# Antibody variants against a G39P helicase inhibitor domain

The target was the replicative helicase inhibitor G39P N-terminal domain-containing protein from Geobacillus.

Target sequence: MTKKETALLLKHIYALYPNNFPIDEDVLPAMIETWTEVLKDRKYEEIFERLVQYAKENRFPPTPADLCYKEIKPPYFEEYVHDPNAGEDW

Starting antibody Fv, numbered sequentially along each chain: VH: EVQLVESGGGLVQPGGSLRLSCAASGFTDDDFYVHWVRQAPGKGLEWVARIYNLMDIRRYADSVKGRFTISADTSKNTAYLQMNSLRAEDTAVYYCARAKVGRELGVNFLFYWGQGTLVTVSS VL: DIQMTQSPSSLSASVGDRVTITCRASQDIYKYGKNRLAWYQQKPGKAPKLLIYWADRLQSGVPSRFSGSGSGTDFTLTISSLQPEDFATYYCQQGYSLPLTFGQGTKVEIK

All structures and changes in binding described here were predicted by computation, and none was measured.

## 1. Heavy L54I, heavy V101I and light Y32H

Carrying heavy L54I, heavy V101I and light Y32H, the modelled complex appeared more stable than the starting one, and this variant became the incumbent.

In CDR-H2, heavy Ile54 still lay against target Lys3, Lys4 and Ala7 but no longer reached Ile32. In CDR-H3, heavy Ile101 lost valine's hold on target Pro29. In CDR-L1, light His32 kept the hydrogen bond to target Asp24 and the contact with Val27, with less packing on Asp24. Hydrogen bonds from the heavy Arg103 backbone to target Glu33 and from heavy Asn108 to target Asp26 also disappeared. These losses did not explain the gain.

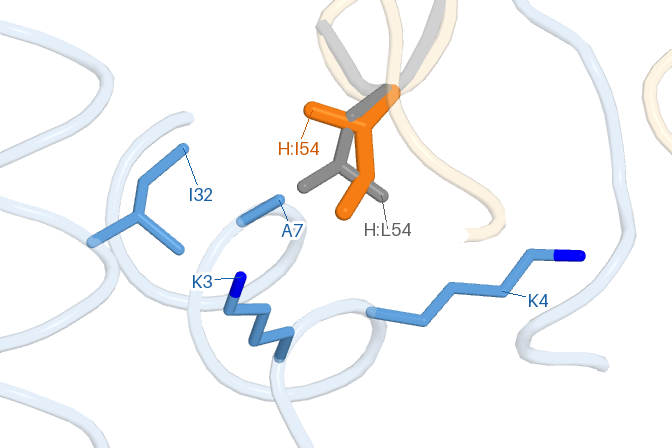
Heavy L54I beside target Lys3, Lys4, Ala7 and Ile32, with the old binder laid onto the new pose (old side chain gray, new orange, target blue). In every panel, a dashed line is a polar contact in that particular model; the text follows the consensus of the predictions, so the two can differ.

## 2. Heavy Y33W, heavy I57R and light Y96N

It seemed that heavy Y33W, heavy I57R and light Y96N left predicted affinity far lower than the incumbent's.

In CDR-H1, heavy Trp33 packed on target Glu25 and Pro29 but lacked tyrosine's hydrogen bond to the Glu25 backbone. Heavy Arg57 added a salt bridge to target Glu25, while light Asn96 gave up a faint contact with target Asp26, which gained a bridge to light Arg36. Elsewhere, heavy Tyr52, Ile54 and Leu105 lost packing on target Pro29, Ala7 and Val27, respectively. The new charge pairs apparently could not offset a looser fit.

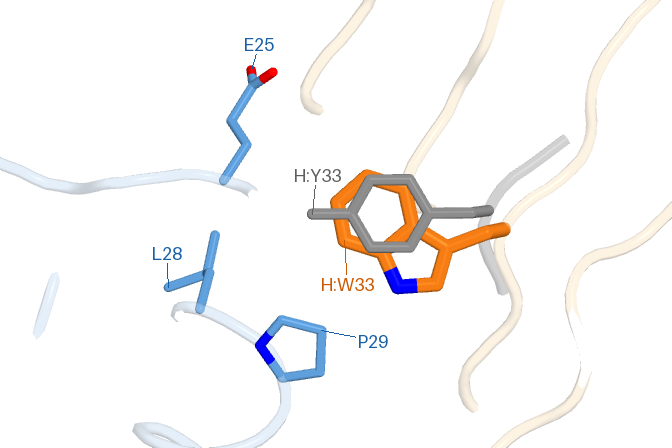
Heavy Y33W with target Glu25, Leu28 and Pro29.

## 3. Heavy Y33I and R59H

With heavy Y33I and R59H in place, the binder was predicted to outbind the incumbent, and both changes were carried forward.

Heavy Ile33 only grazed target Pro29 and could not make tyrosine's hydrogen bond to the Glu25 backbone. In CDR-H2, heavy His59 replaced a salt bridge to target Glu25 with a hydrogen bond and packing. Since heavy Arg50 already paired with that glutamate, a compact polar partner may have suited it better than a second arginine, though neither change was tested alone.

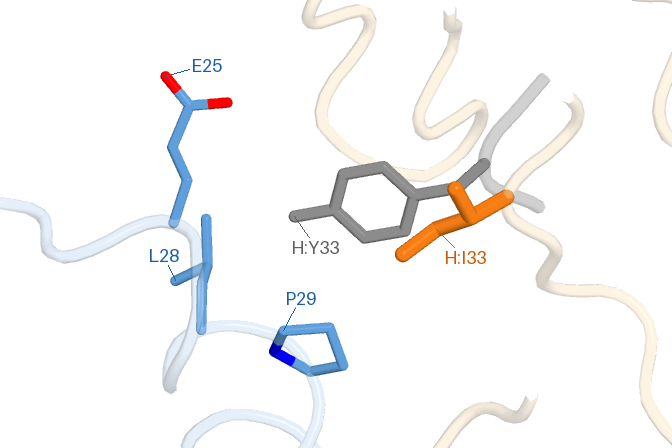
Heavy Y33I with target Glu25, Leu28 and Pro29.

## 4. Heavy L105P

Carrying heavy L105P, the complex was computed to be more stable than the incumbent's, and this variant took its place.

Leucine at this CDR-H3 position had rested on target Val27, whereas proline lay against Pro29 and Ala30 of the same helix. Its compact ring plausibly suited those small nonpolar residues, and by restricting the backbone it may have reduced the cost of ordering the loop. Here the gain belonged to a single change.

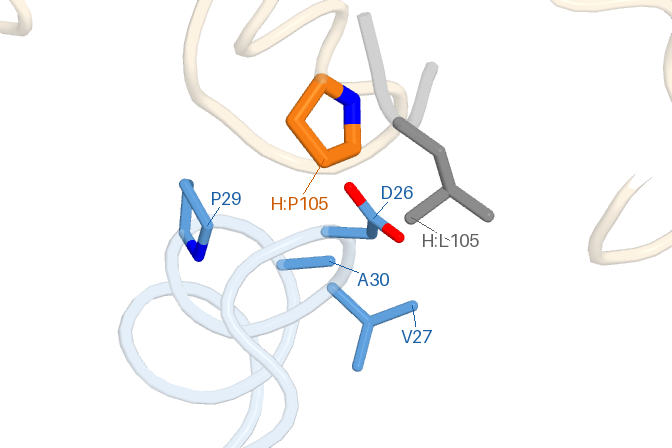
Heavy L105P with target Asp26, Val27, Pro29 and Ala30.

## 5. Heavy I54V and R103H

Heavy I54V and R103H seemed to leave the expected affinity lower than the incumbent's.

Heavy Val54, one carbon shorter than isoleucine, retained target Ala7 but lost Lys3 and Lys4. In CDR-H3, heavy Arg103 had packed on target Glu33, whereas histidine merely brushed Glu33 and Ala30. Both side chains covered less of the target, so either could have caused the decline.

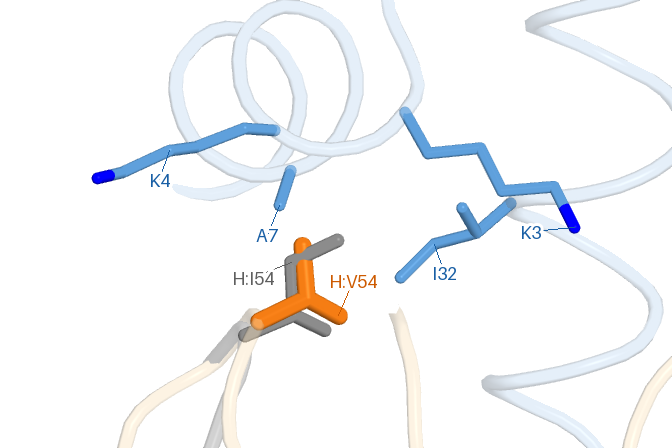
Heavy I54V with target Lys3, Lys4, Ala7 and Ile32.

## 6. Heavy M55Q, D56Q and R103L

With heavy M55Q, D56Q and R103L in place, the binder was predicted to underperform the incumbent by a wide margin.

Heavy Met55 had nestled among target Ala7, Lys11, Leu28 and Ile32, its backbone hydrogen-bonded to Lys11. Glutamine kept most of this and added a hydrogen bond to the Ala7 backbone, but lost Ile32. Heavy Gln56 dropped aspartate's marginal contact with target Lys11, and heavy Leu103 still packed on target Glu33. Placing an amide in a largely nonpolar site was one plausible cost, and removing a negative charge near a lysine was another.

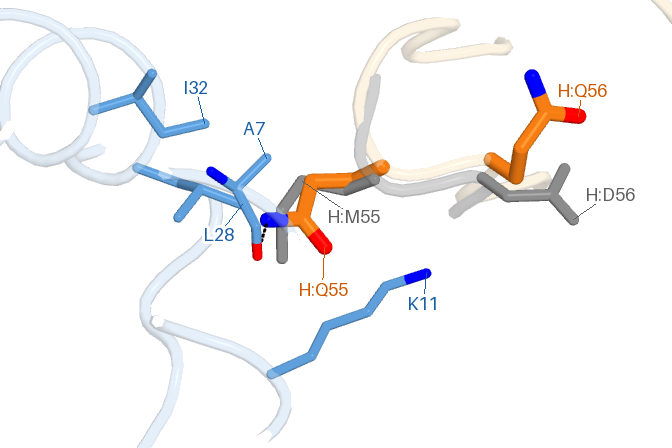
Heavy M55Q and D56Q with target Ala7, Lys11, Leu28 and Ile32.

## 7. Heavy I101F, G102I and V107Y

Carrying heavy I101F, G102I and V107Y, the modelled complex appeared much less stable than the incumbent's.

Heavy Ile101 had by now settled on target Pro29, and phenylalanine extended that contact to Ala30. Heavy Tyr107 kept valine's packing on target Asp26 and Pro29, added Glu25, and hydrogen-bonded to the Glu25 and Asp26 backbones. However, heavy Ile102 lost glycine's backbone-to-backbone hydrogen bond with target Ala30. Heavy Ile54, Arg103 and Pro105 also slipped off target Ala7, Glu33 and Pro29, respectively. The added bulk probably kept CDR-H3 from sitting closely on the helix.

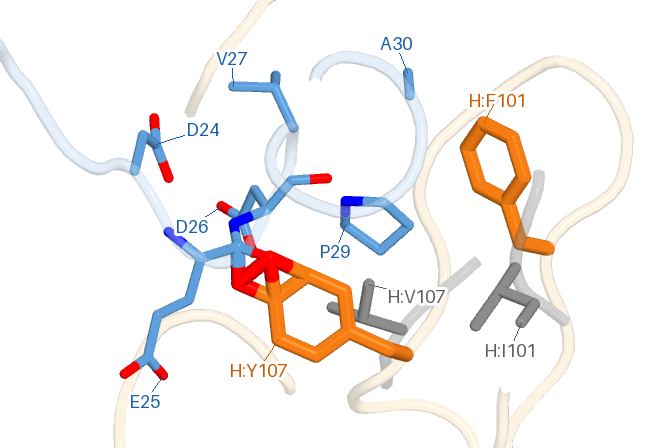
Heavy V107Y and I101F with target Asp24, Glu25, Asp26, Val27, Pro29 and Ala30.

## 8. Heavy I54Q, M55V and H59E

It seemed that heavy I54Q, M55V and H59E left predicted affinity far below the incumbent's.

The variant could not be placed reliably on the target, so its contacts were unknown. In the incumbent, heavy Ile54 and Met55 covered the target helix bearing Ala7, and heavy His59 bonded to target Glu25. Making the first polar, shortening the second and putting a like charge near Glu25 could each have done harm.

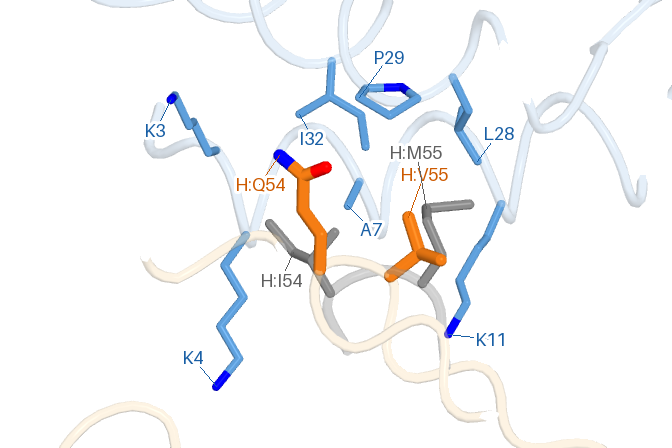
Heavy M55V and I54Q with target Lys3, Lys4, Ala7, Lys11, Leu28, Pro29 and Ile32.

## 9. Heavy D31P and light H32Y

With heavy D31P and light H32Y in place, the binder was expected to underperform the incumbent.

Heavy Pro31 packed on target Lys3 but could not replace aspartate's salt bridge, and the bridge from heavy Asp29 to that lysine vanished too. Light Tyr32, the starting residue, kept histidine's hydrogen bond to target Asp24 and its contact with Asp26, and added packing on Asp24. Lost charge pairing in CDR-H1 was the likelier explanation.

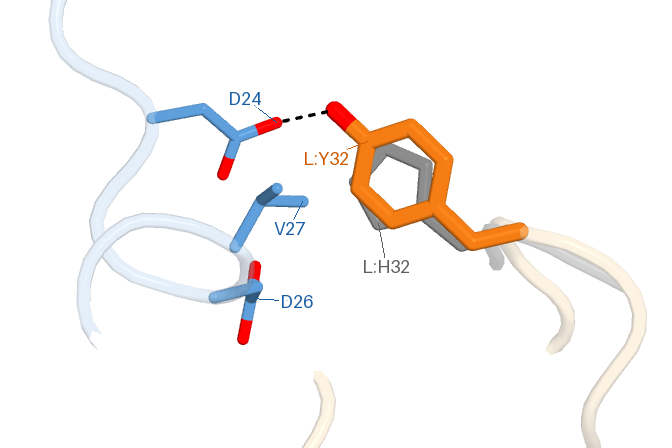
Light H32Y with target Asp24, Asp26 and Val27.

## 10. Heavy Y52K and N108K

Carrying heavy Y52K and N108K, the complex was predicted to be far less stable than the incumbent's.

No dependable binding arrangement emerged. Heavy Tyr52 had covered target Leu28, Pro29 and Ile32, while heavy Asn108 had only a glancing contact with target Asp26. A flexible, charged lysine was probably a poor substitute for an aromatic ring on that hydrophobic patch, although the two changes were not separated.

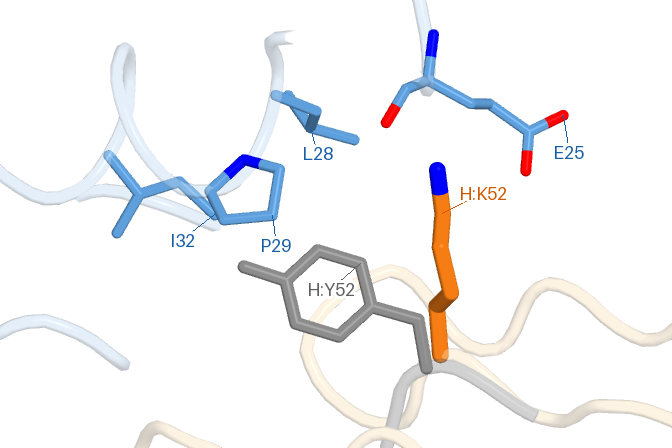
Heavy Y52K with target Glu25, Leu28, Pro29 and Ile32, the variant laid onto the earlier design's pose.

## 11. Heavy I57R

On its own, heavy I57R seemed to leave computed affinity lower than the incumbent's.

Arginine retained isoleucine's packing on target Glu25, added a salt bridge to it and reached Ile23, so the contacts alone did not account for the decline. With heavy Arg50 and His59 already attending Glu25, another positive charge may have cost more in lost hydration and repulsion than it returned.

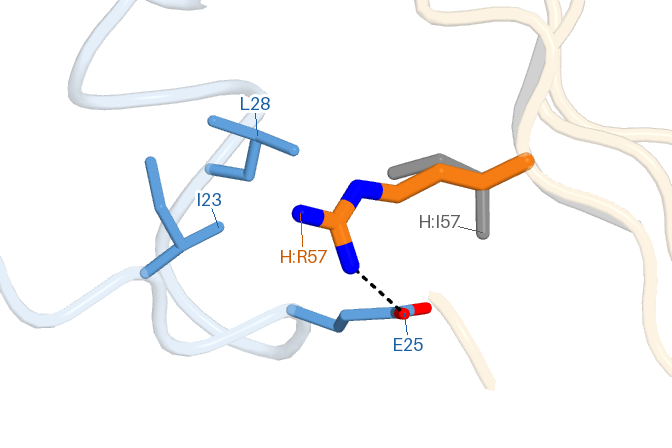
Heavy I57R with target Ile23, Glu25 and Leu28.

## 12. Heavy R50Y and I54N

With heavy R50Y and I54N in place, the binder was predicted to fall far short of the incumbent.

Its position on the target was too uncertain to read contacts from. Tyrosine could not reproduce the salt bridge from heavy Arg50 to target Glu25. Asparagine offered less nonpolar surface than heavy Ile54 had presented to target Ala7 and the stems of Lys3 and Lys4. Either loss might have unseated CDR-H2.

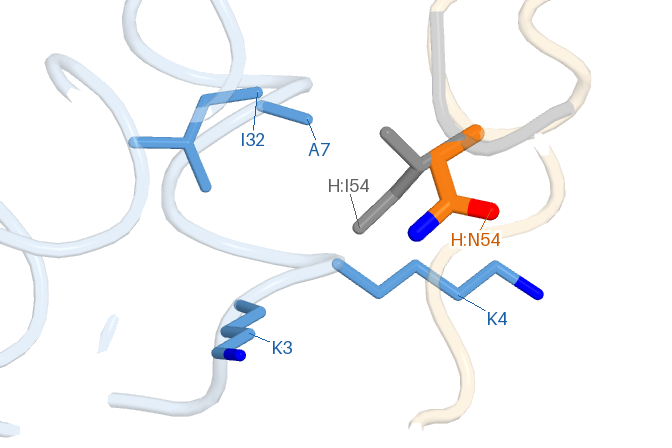
Heavy I54N with target Lys3, Lys4, Ala7 and Ile32.

## 13. Heavy D29N and I33V

Carrying heavy D29N and I33V, the modelled complex looked much less stable than the incumbent's.

Heavy Asn29, similar to aspartate in shape but uncharged, lost the salt bridge to target Lys3. Heavy Val33 lost isoleucine's light touch on target Pro29. As in variant 9, the decline accompanied a loss of negative charge near Lys3, though the smaller valine may also have loosened the loop's packing.

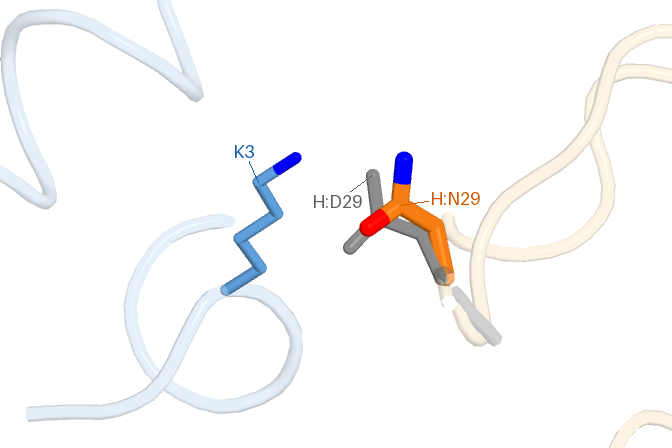
Heavy D29N with target Lys3.

## 14. Heavy R103I

It seemed that heavy R103I left predicted affinity about where it was, and the incumbent was retained.

Isoleucine packed on target Glu33 as arginine had, suggesting that a positive charge was dispensable here. It also hinted that the similar heavy Leu103 had not been the main problem in variant 6.

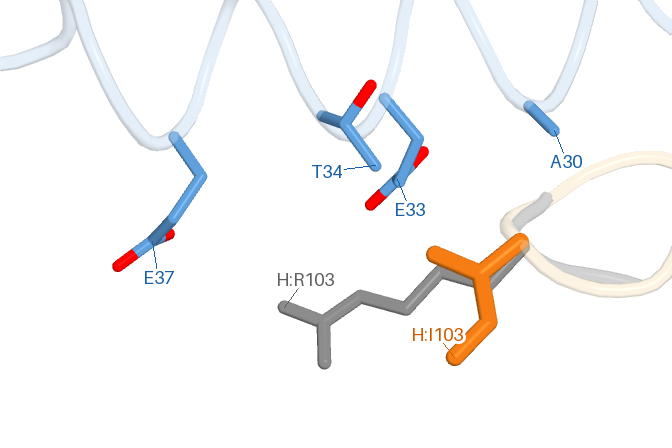
Heavy R103I with target Ala30, Glu33, Thr34 and Glu37.

## 15. Heavy R103F and N108K

With heavy R103F and N108K in place, the binder appeared in the prediction to underperform the incumbent.

Heavy Phe103 spread from target Glu33 onto Thr34, and heavy Lys108 turned a marginal contact with target Asp26 into a salt bridge. But heavy His59 let go of target Glu25, light His32 stopped packing on target Asp26, and heavy Asp31 came close to the like-charged target Glu33. The local gains apparently came at the expense of the surrounding interface.

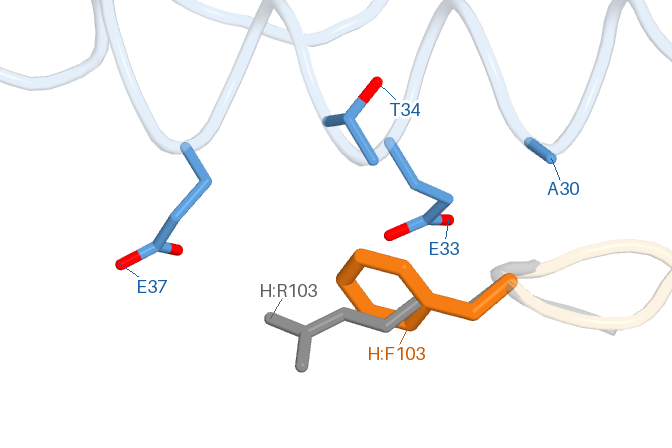
Heavy R103F with target Ala30, Glu33, Thr34 and Glu37.

## 16. Heavy I33L, heavy R103E and light K31F

Carrying heavy I33L, heavy R103E and light K31F, the complex was computed to be far less stable than the incumbent's.

Heavy Leu33 and Glu103 made no lasting target contact, and light Phe31 traded lysine's salt bridge with target Asp26 for a brush against Asp24. The binder shifted, breaking both bridges to target Lys3. Heavy Tyr52 moved from target Pro29 to Glu25, bonding to its backbone, and heavy Ile54 reached target Ile32. Removing two positive charges and adding a negative one probably suited this acidic surface poorly.

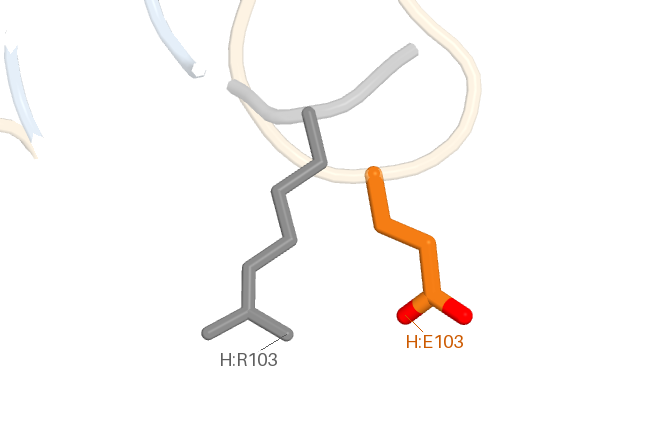
Heavy R103E, with the old binder laid onto the new pose and no target residue near enough to draw.

## 17. Heavy I57R, G102W and P105M

Heavy I57R, G102W and P105M seemed to leave the expected affinity far lower than the incumbent's.

Heavy Arg57 again bridged to target Glu25 and touched Ile23. Heavy Trp102 lost the backbone hydrogen bond to target Ala30 and only skimmed Pro29, while heavy Met105 left target Pro29 and Ala30 for Asp26 and Val27. Heavy Tyr52 lost target Ile32, and heavy His59 lost target Glu25. The arginine had been unfavorable alone, so the steeper fall suggested an added cost from disturbing CDR-H3.

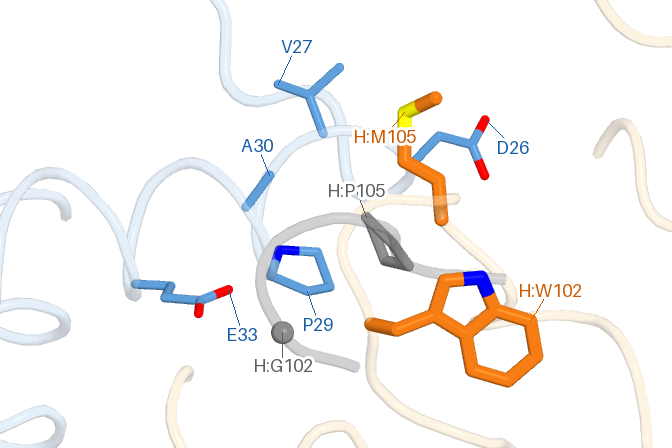
Heavy P105M and G102W with target Asp26, Val27, Pro29, Ala30 and Glu33.

## The final design and what the target favored

Variant 4 was the best overall, with a confidently modelled interface and predicted binding far better than the start's. It carried heavy Y33I, L54I, R59H, V101I and L105P, together with light Y32H.

Final sequence: VH: EVQLVESGGGLVQPGGSLRLSCAASGFTDDDFIVHWVRQAPGKGLEWVARIYNIMDIRHYADSVKGRFTISADTSKNTAYLQMNSLRAEDTAVYYCARAKIGREPGVNFLFYWGQGTLVTVSS VL: DIQMTQSPSSLSASVGDRVTITCRASQDIYKHGKNRLAWYQQKPGKAPKLLIYWADRLQSGVPSRFSGSGSGTDFTLTISSLQPEDFATYYCQQGYSLPLTFGQGTKVEIK

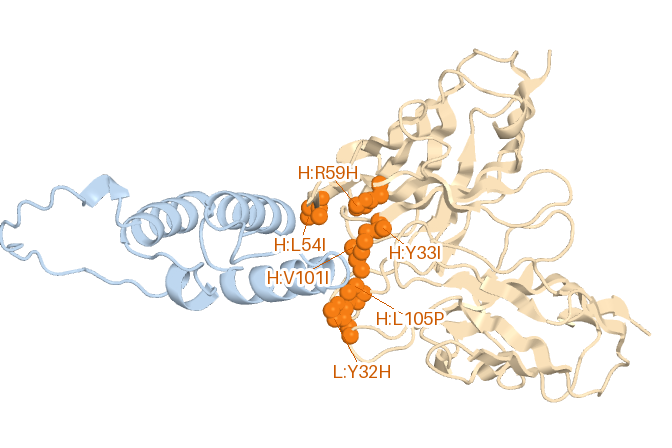
The final complex, with the target pale blue, the binder pale orange and the side chains that differ from the start as orange spheres.

The predictions favored a close, largely nonpolar fit at the center: aromatic heavy Tyr52 over target Leu28, Pro29 and Ile32, with hydrophobic heavy Ile54 and Met55 against the helix running from target Lys3 to Lys11. They favored a compact CDR-H3 around target Pro29 and Ala30, built from heavy Ile101, Gly102, Pro105 and Val107. Heavy position 103 accepted either arginine or isoleucine against target Glu33, and isoleucine at heavy 33 appeared in the best design despite making little contact.

Around this center, they favored matched polar partners: acidic heavy Asp29 and Asp31 for target Lys3, heavy Arg50 and His59 for target Glu25, and light Lys31 and His32 for target Asp26 and Asp24, respectively.

The predictions argued against polar replacements in the hydrophobic center, bulk at heavy 102, removal of established charge pairs and an extra arginine at heavy 57. Most of these preferences were inferred from combined changes. The firmest, each tested alone, were for proline over leucine at heavy 105 and isoleucine over arginine at heavy 57.